# Minibinder variants against serine O-succinyltransferase

The target is serine O-succinyltransferase from *Litchfieldella anticariensis*.

Target sequence: MPDARRFIELPGPVRMYRGGELPSVTIAYETWGELRGQGDNALLLFTGLSPSAHAASSMADPSPGWWEYMIGPGKPIDTERFFVIAINSLGSCFGSTGPASINPATGQPYRLDFPKLSVEDIVAAARGACRALGIDHVHTVAGASLGGMDALAYAVMYPGTYRDIISISAAAHATPFTIALRSIQREAVRADPAWAGGNYAPGEGPKDGMRVARQLGILTYRSAEEWLQRFDRERLEGSDDSANPFAMAFQVQSYMEANARKFADRFDANCYLYLSQAMDLFDMAEHGDGSLEAAVRRIDAKRALVAGVTTDWLFPLWQQRQVAELLEHAGVAVSYHELGSIQGHDAFLVDSERFAPMVAEFLAHSS

Starting binder, the first baseline: DVEVEEETFEYDGKTVTITKYTFDKDDLYDVLDPGDLDEDVIVYQTVAVDNDTGETVADADAKTRRDAVLKLN

In silico complex, binder last:
Amino acid sequence: MPDARRFIELPGPVRMYRGGELPSVTIAYETWGELRGQGDNALLLFTGLSPSAHAASSMADPSPGWWEYMIGPGKPIDTERFFVIAINSLGSCFGSTGPASINPATGQPYRLDFPKLSVEDIVAAARGACRALGIDHVHTVAGASLGGMDALAYAVMYPGTYRDIISISAAAHATPFTIALRSIQREAVRADPAWAGGNYAPGEGPKDGMRVARQLGILTYRSAEEWLQRFDRERLEGSDDSANPFAMAFQVQSYMEANARKFADRFDANCYLYLSQAMDLFDMAEHGDGSLEAAVRRIDAKRALVAGVTTDWLFPLWQQRQVAELLEHAGVAVSYHELGSIQGHDAFLVDSERFAPMVAEFLAHSS
Amino acid sequence: DVEVEEETFEYDGKTVTITKYTFDKDDLYDVLDPGDLDEDVIVYQTVAVDNDTGETVADADAKTRRDAVLKLN
């Protein structure tokens, strides 16, 4: 398989936001376009929880990426204008240092010896990677979902090092609803005997727990209306003939299982647990001594794109509205959008008709 | 697994290669929704290399020789 990933080691050791340190950190990333000046056209892209750095196809790896319609020559994030850097998150498992990485002190995977992870750590590592590439100032920090939280965290942590923000389907903090959901998901993983206290062998681990956790995630990524439209009560052929009373009977079950199995086969369980927990712990108000407004006043962006989706029940619109209003109060020129998609939290990935023009117009007016 | 097919031709002092990649839909981890992919994914790359310098002087996503020539002009 082609591989466009590049790797950079950060100066170490790296201290973690919630305590502990890593003796060394490697960040995997991919790039598109050509850098001009010292970052005048750089766009730093953060991912959601599960993607790799492969956000789009390139000469080095022609396979489609997770935001293929959005990034490329002449696309909304136009790589003829921007030098795009997509980061595999610290704590993830697609080349960046995480719980599945070898701990140099022991020669074994970190597993649960990996320090408590935060959104702030993901952001600091990404900035470290940019600086190691000679980029001290970026044009735009961008992302959706976790990546949109990352973009906001970057903005509050590093004023003076960016011009614009794009934060899509994200929030300044986790809500009790999402904490409860992610808690159930993490419980499903940890309760699987194959988790073995985090000590499973490479390529093994709590695959049943991961499938359950992913199915809950997939369920919440789309609206109930879309689930009805796509699947209705469609049956699997031959399901009525099974002697197993709990045999899979509906097309929606097959869809859920296929997605969940793909995820469980490829994503490391400890990395999943750490990234999931990091999202719950994120509270931007910590950067303003408990005041979200004070934290947002630290942001010195020229402009921001903030968007949410009417049917997103993981990151409800009030959270995007809150961020947009506080940014406006801080003097940021905000382009705020409430998009009417039935595709819920996944809309930024699959509803190109709504998202592409919005991003393209925002970036076309960049200076 | 990926299948690779290539076509190479000469144009305006350049060697032009059109590469067709056929990706098994089940191997595309970063593609969002495997339920939306009923068939394998096909991607094209077109690369032009200057015959005098050996340097890559253009790239595109052309599917045919005619399309490649149009995009190189």
């Amino acid at each position: 398989m082609p591989d466009a990933r590049r790797f950079i080691e950060l100066p170490g050791p790296v201290r973690m936001y919630r305590g502990g340190e890593l003796p060394s950190v490697t960040i995997a990333y991919e790039t598109w376009g050509e850098l001009r000046g010292q970052g005048d056209n750089a766009l730093l892209l953060f991912t959601g929880l599960s993607p790799s750095a492969h956000a789009a196809s390139s000469m080095a790896d022609p396979s489609p990426g997770w935001w293929e319609y959005m990034i490329g020559p002449g696309k909304p994030i136009d790589t003829e204008r921007f030098f795009v850097i997509a980061i595999n998150s610290l704590g993830s498992c697609f080349g960046s240092t995480g719980p599945a990485s070898i701990n140099p002190a022991t020669g074994q995977p970190y597993r649960l010896d990996f320090p408590k992870l935060s959104v702030e750590d993901i952001v600091a590592a990404a900035r470290g990677a940019c600086r190691a590439l000679g980029i001290d100032h970026v044009h735009t920090v961008a992302g959706a979902s976790l990546g949109g939280m990352d973009a906001l965290a970057y903005a509050v942590m590093y004023p003076g090092t960016y011009r614009d923000i794009i934060s899509i389907s994200a929030a300044a903090h986790a809500t009790p609803f999402t904490i409860a959901l992610r808690s159930i998901q993490r419980e499903a993983v940890r309760a699987d005997p194959a988790w073995a206290g985090g000590n499973y062998a490479p390529g093994e681990g709590p695959k049943d727990g991961m499938r359950v956790a992913r199915q809950l995630g997939i369920l919440t990524y789309r609206s109930a209306e879309e689930w009805l439209q796509r699947f209705d009560r469609e049956r699997l052929e031959g399901s009525d003939d099974s002697a197993n009373p709990f045999a899979m009977a509906f097309q929606v079950q097959s869809y859920m299982e296929a997605n969940a199995r793909k995820f469980a086969d490829r994503f490391d369980a400890n990395c999943y647990l750490y990234l999931s927990q990091a999202m719950d712990l994120f509270d931007m108000a910590e950067h303003g001594d408990g005041s979200l407004e004070a934290a947002v006043r630290r942001i010195d962006a020229k402009r921001a794109l903030v968007a949410g989706v009417t049917t997103d029940w993981l990151f409800p619109l009030w959270q995007q509205r809150q961020v947009a209003e506080l940014l406006e109060h801080a003097g940021v020129a905000v382009s705020y959008h409430e998009l009417g998609s039935i595709q819920g939290h996944d809309a930024f990935l699959v509803d190109s008709e709504r998202f592409a023009p919005m991003v393209a117009e925002f970036l076309a007016h960049s200076s | 697994d990926v299948e690779v097919e290539e076509e190479t031709f000469e144009y305006d002092g350049k060697t032009v290669t059109i590469t067709k990649y056929t990706f098994d839909k089940d191997d595309l981890y970063d593609v969002l929704d495997p339920g939306d992919l009923d068939e394998d994914v096909i991607v094209y790359q077109t690369v032009a290399v200057d015959n005098d310098t050996g340097e890559t002087v253009a790239d595109a996503d052309a599917k045919t020789r005619r399309d490649a020539v149009l995009k190189l002009n």

Every structure and outcome here is a computational prediction, not a laboratory measurement.

## D61L

What happens when leucine replaces the binder's D61, on strand 4?

Predicted affinity is much higher, and this variant becomes the baseline. Aspartate has no stable contact with the target, whereas leucine rests against target S57, S58, M59 and P62. Binder F23 also gains contact with target P2. Covering the loop's methionine and proline with a nonpolar side chain probably drives the gain.

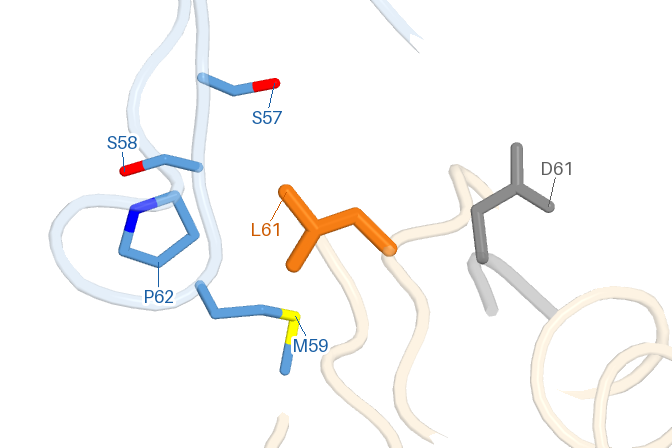
D61L, with the old side chain in gray, the new one in orange, and target S57, S58, M59 and P62 in blue. Only one of the repeated predictions is pictured each time, with dashes for its possible hydrogen bonds; some don't hold up in repeat predictions, and the text doesn't count them.

## V41Y

How does the binder fare with V41Y, on strand 3?

The edit is predicted to be tolerated, with no real gain, so the baseline keeps valine. Both side chains lie against target P64, and the larger ring finds no additional partner.

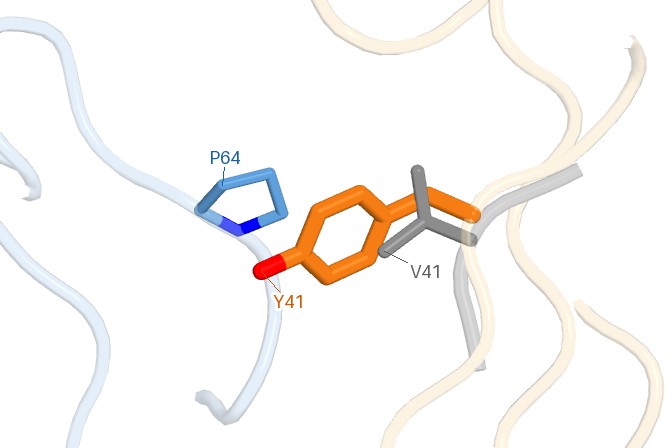
V41Y beside target P64.

## L28D

What follows from L28D, in the binder loop before helix 1?

This variant is a far poorer predicted binder. Leucine contacts target P64, and its backbone hydrogen-bonds to target K262; aspartate only leans against K262. The binder shifts: its F23 leaves target M1 and P2 for P64, and its Y29 loses a hydrogen bond to target S50. Leucine's nonpolar contact may help hold the whole binder in position.

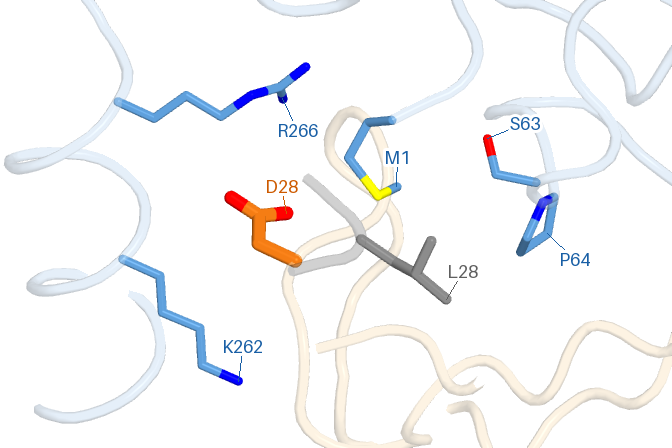
L28D with target M1, S63, P64, K262 and R266.

## Q45W

What does tryptophan do in place of the binder's Q45, on strand 3?

Predicted affinity is much lower. Both residues touch target M59, but only glutamine hydrogen-bonds to its backbone. The bulky ring apparently cannot make up for the amide's bond.

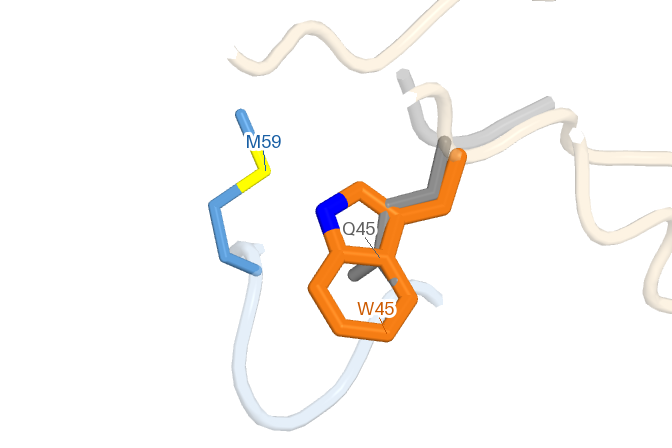
Q45W beside target M59.

## D30L

How does D30L, in helix 1, affect the binder?

Predicted affinity is about the same, and aspartate stays. Leucine gives up hydrogen bonds to the backbone and side chain of target S52, along with contact with W66, and meets target P64 and G65 instead. Binder V31 moves from target P64 to S50 and P51, and the backbone of binder D26 bonds to target R266. These gains plausibly offset the losses.

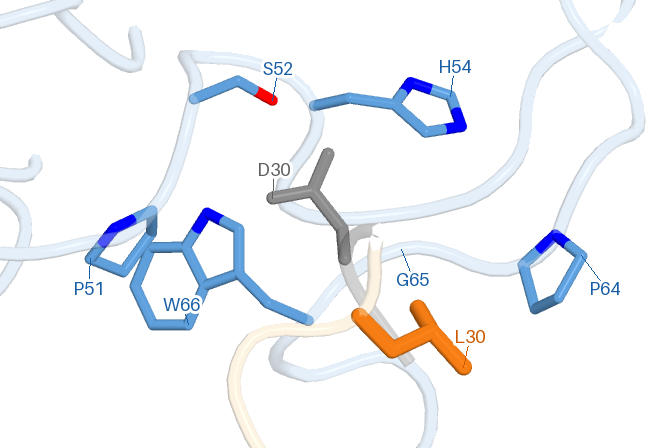
D30L with target P51, S52, H54, P64, G65 and W66.

## D33I

What is the effect of D33I, further along the binder's helix 1?

The variant is a better predicted binder and becomes the baseline. Aspartate forms salt bridges with target R222 and R230 and hydrogen bonds with Y255 and N259, but sits near the target's negatively charged D346. Isoleucine only grazes target S50, R214 and L349. Avoiding that repulsion, and the cost of stripping water from a charge, may outweigh the lost bonds.

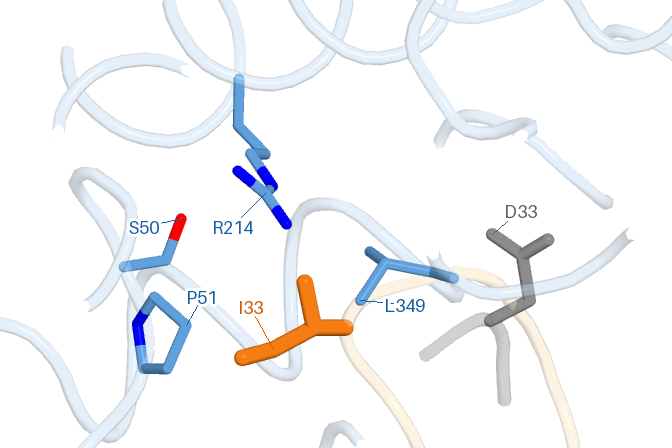
D33I, with the old binder overlaid on the new pose, near target S50, P51, R214 and L349.

## D26S

Does it matter if the binder's loop residue D26 becomes serine?

The edit is predicted to be damaging. Aspartate forms a salt bridge with target K262, while serine has no lasting contact. The backbone of binder L28 gains a hydrogen bond to that lysine, but this seems not to replace the charge pair.

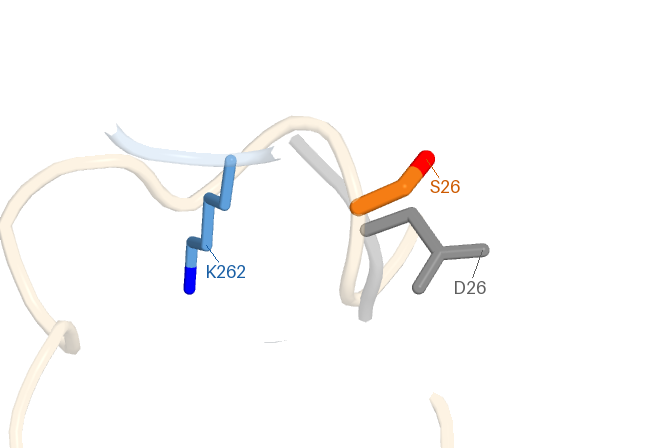
D26S beside target K262.

## L61F

How does phenylalanine compare with leucine at binder position 61?

It gives a much poorer predicted binder. The ring keeps contact with target S58, M59 and P62 but loses S57. Since leucine outperforms both aspartate and phenylalanine, the site likely selects for shape as well as nonpolar character.

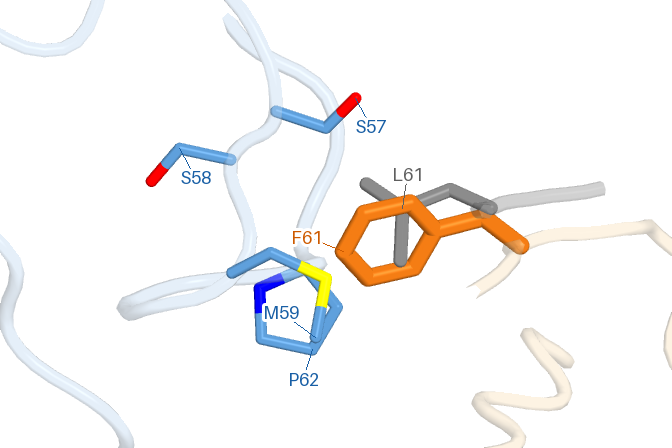
L61F with target S57, S58, M59 and P62.

## Y29F

What does Y29F, in the binder's helix 1, change?

Predicted affinity is lower. The ring still meets target F94, F263 and R266, but the hydrogen bond to the backbone of target S50 disappears, and binder D30 no longer nestles against target S52. Tyrosine's hydroxyl therefore appears useful in its own right.

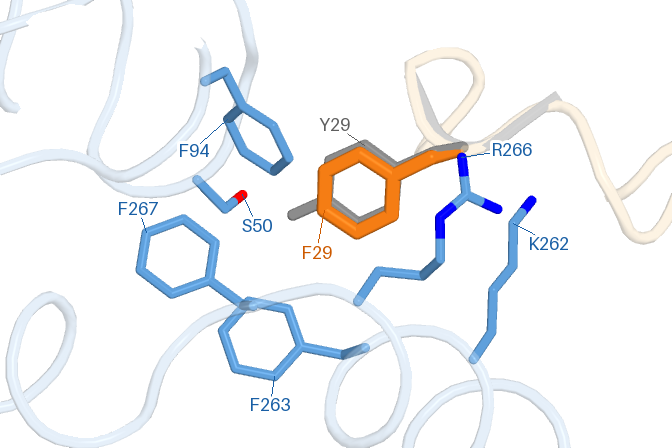
Y29F with target S50, F94, K262, F263, R266 and F267.

## F23Y

What comes of adding a hydroxyl through F23Y, on the binder's strand 2?

The result is a poorer predicted binder. Tyrosine stays against target P62 and S63 and adds a hydrogen bond to the S63 backbone, but loses target M1 and P2. Those nonpolar contacts may be worth more than the new bond.

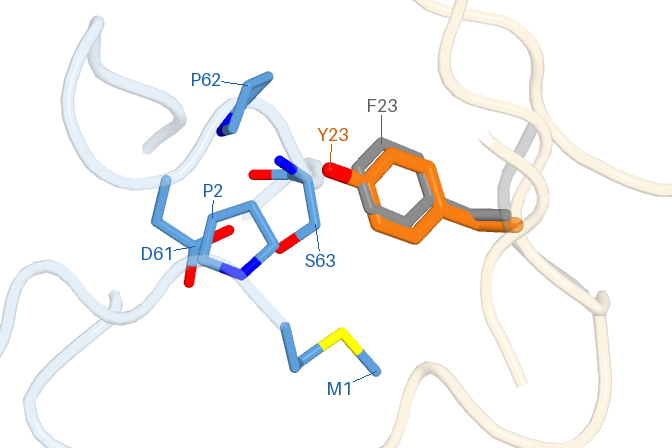
F23Y with target M1, P2, D61, P62 and S63.

## T46L

How does the binder respond to T46L, on strand 3?

The edit is predicted to be advantageous and joins the baseline. Threonine and leucine each only brush target M59, so the contacts do not explain the gain.

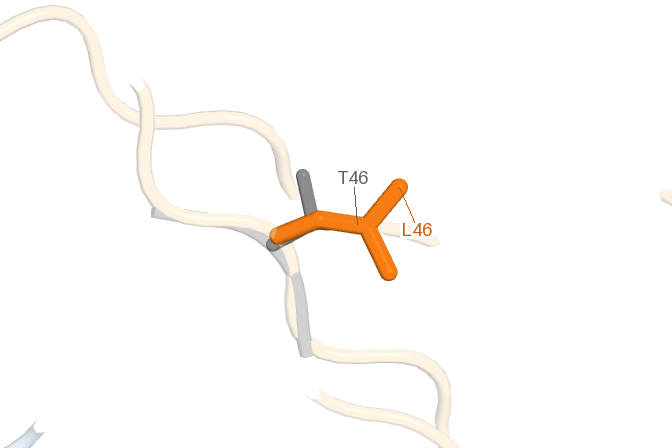
T46L, with no target residue near enough to be drawn.

## Y29F again

What does Y29F do on the current baseline?

Predicted affinity is again lower. The hydrogen bond to target S50 goes, and this time so does contact with target F263. Binder I33 also loses target P51, while binder P34 gains target V350. The repeat strengthens the case for the hydroxyl.

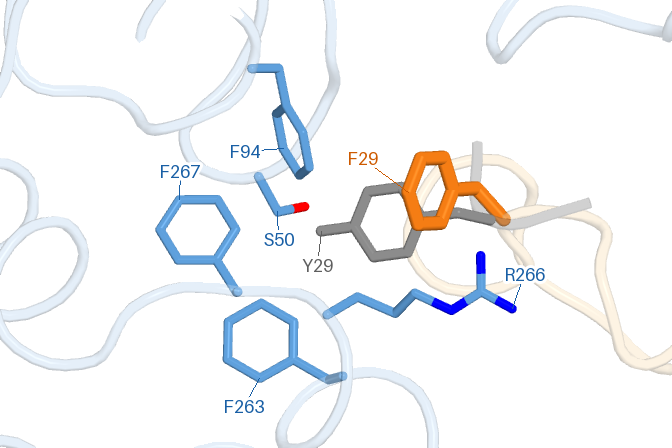
Y29F with target S50, F94, F263, R266 and F267.

## D27W

What happens with tryptophan in place of the binder's loop residue D27?

This variant is a poorer predicted binder. Aspartate lightly touches target R266, whereas tryptophan settles against target M1. Binder D30 gains a salt bridge to target R266, but binder Y29 loses its hold on target S50, F94 and F263. That disturbance is the likely cost.

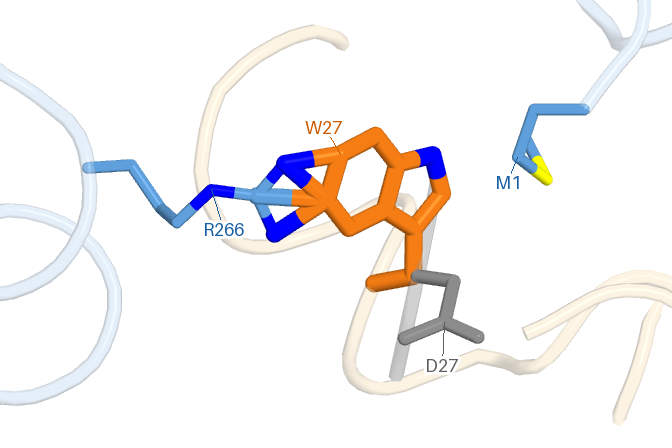
D27W with target M1 and R266.

## D27E

And what does glutamate do at the same position?

Predicted affinity is essentially unchanged, so the baseline keeps aspartate. Glutamate preserves the charge and only skims target M1 and R266, so its extra length seems to add little.

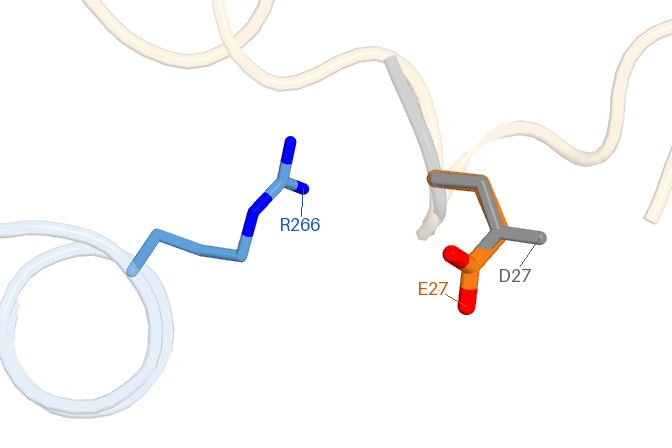
D27E beside target R266.

## D59M

What is the result of D59M, on the binder's strand 4?

The edit is predicted to be tolerated but brings no advantage and is not kept. Either side chain lies against the target's M59, suggesting that this contact does not depend on charge.

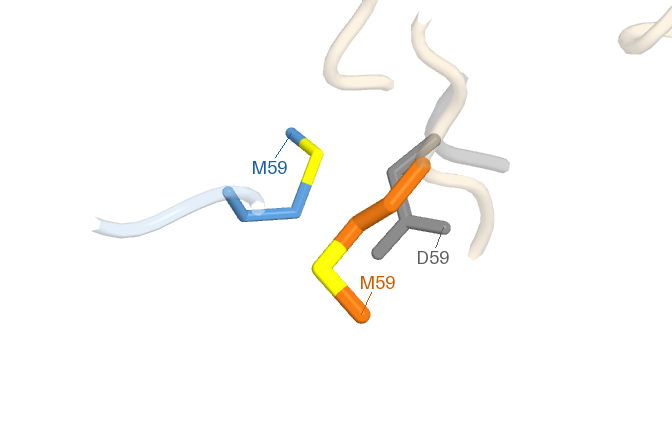
Binder edit D59M beside the target's M59.

## Y29Q

How does glutamine serve at binder position 29?

Predicted affinity is lower. Glutamine keeps neither tyrosine's bond to target S50 nor its contacts with target F94, F263 and R266. Binder D30 and I33 also lose their packing against target S52 and P51, respectively. A polar group without the ring appears insufficient.

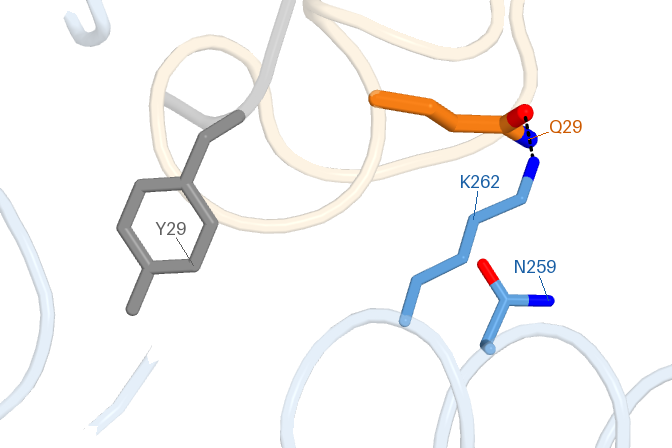
Y29Q, with the old binder overlaid on the new pose, near target N259 and K262.

## V43Q

What follows from V43Q, on the binder's strand 3?

The edit is predicted to be damaging. Glutamine keeps valine's contact with target P62 and adds a hydrogen bond to its backbone, while binder D36 loses contact with target Y255. The new bond may not repay the cost of partly burying a polar amide.

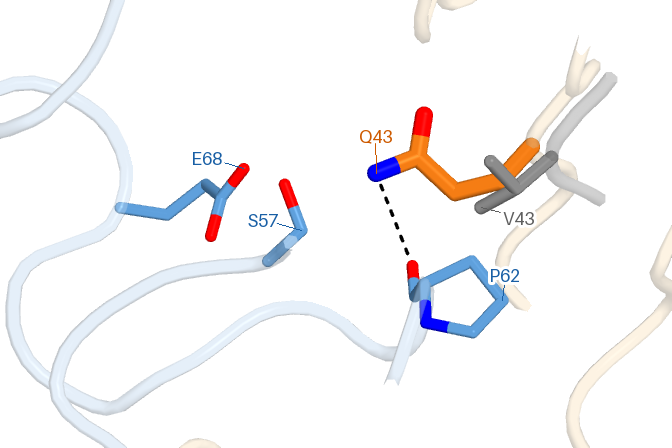
V43Q with target S57, P62 and E68.

## What this target wants from a binder

The best variant is D33I/T46L/D61L, a far better predicted binder than the start.

Final sequence: DVEVEEETFEYDGKTVTITKYTFDKDDLYDVLIPGDLDEDVIVYQLVAVDNDTGETVADALAKTRRDAVLKLN

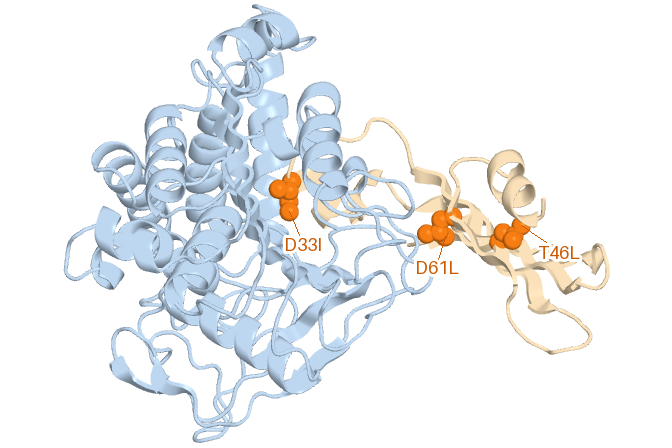
The final complex, with the target in pale blue, the binder in pale orange and the D33I/T46L/D61L side chains as orange spheres.

Along the target loop from S57 to P64, the predictions favor well-fitted nonpolar side chains: leucine at binder positions 61 and 28, phenylalanine at 23 and valine at 43. They also favor isoleucine over aspartate at 33, where the final binder meets target S50 and P51, and leucine at 46 for reasons the contacts leave open.

The favored polar residues have specific partners. Binder Q45 bonds to the backbone of target M59, and binder D26 pairs with target K262. Binder Y29 offers both a hydroxyl for target S50 and a ring for target F94, F263 and R266.

The binder is predicted to tolerate V41Y, D30L, D27E and D59M without benefit. The predictions argue against aspartate at 28, 33 or 61, the bulky aromatics tried at 27, 45 and 61, and adding polar groups at 23 or 43, even when these form a new hydrogen bond.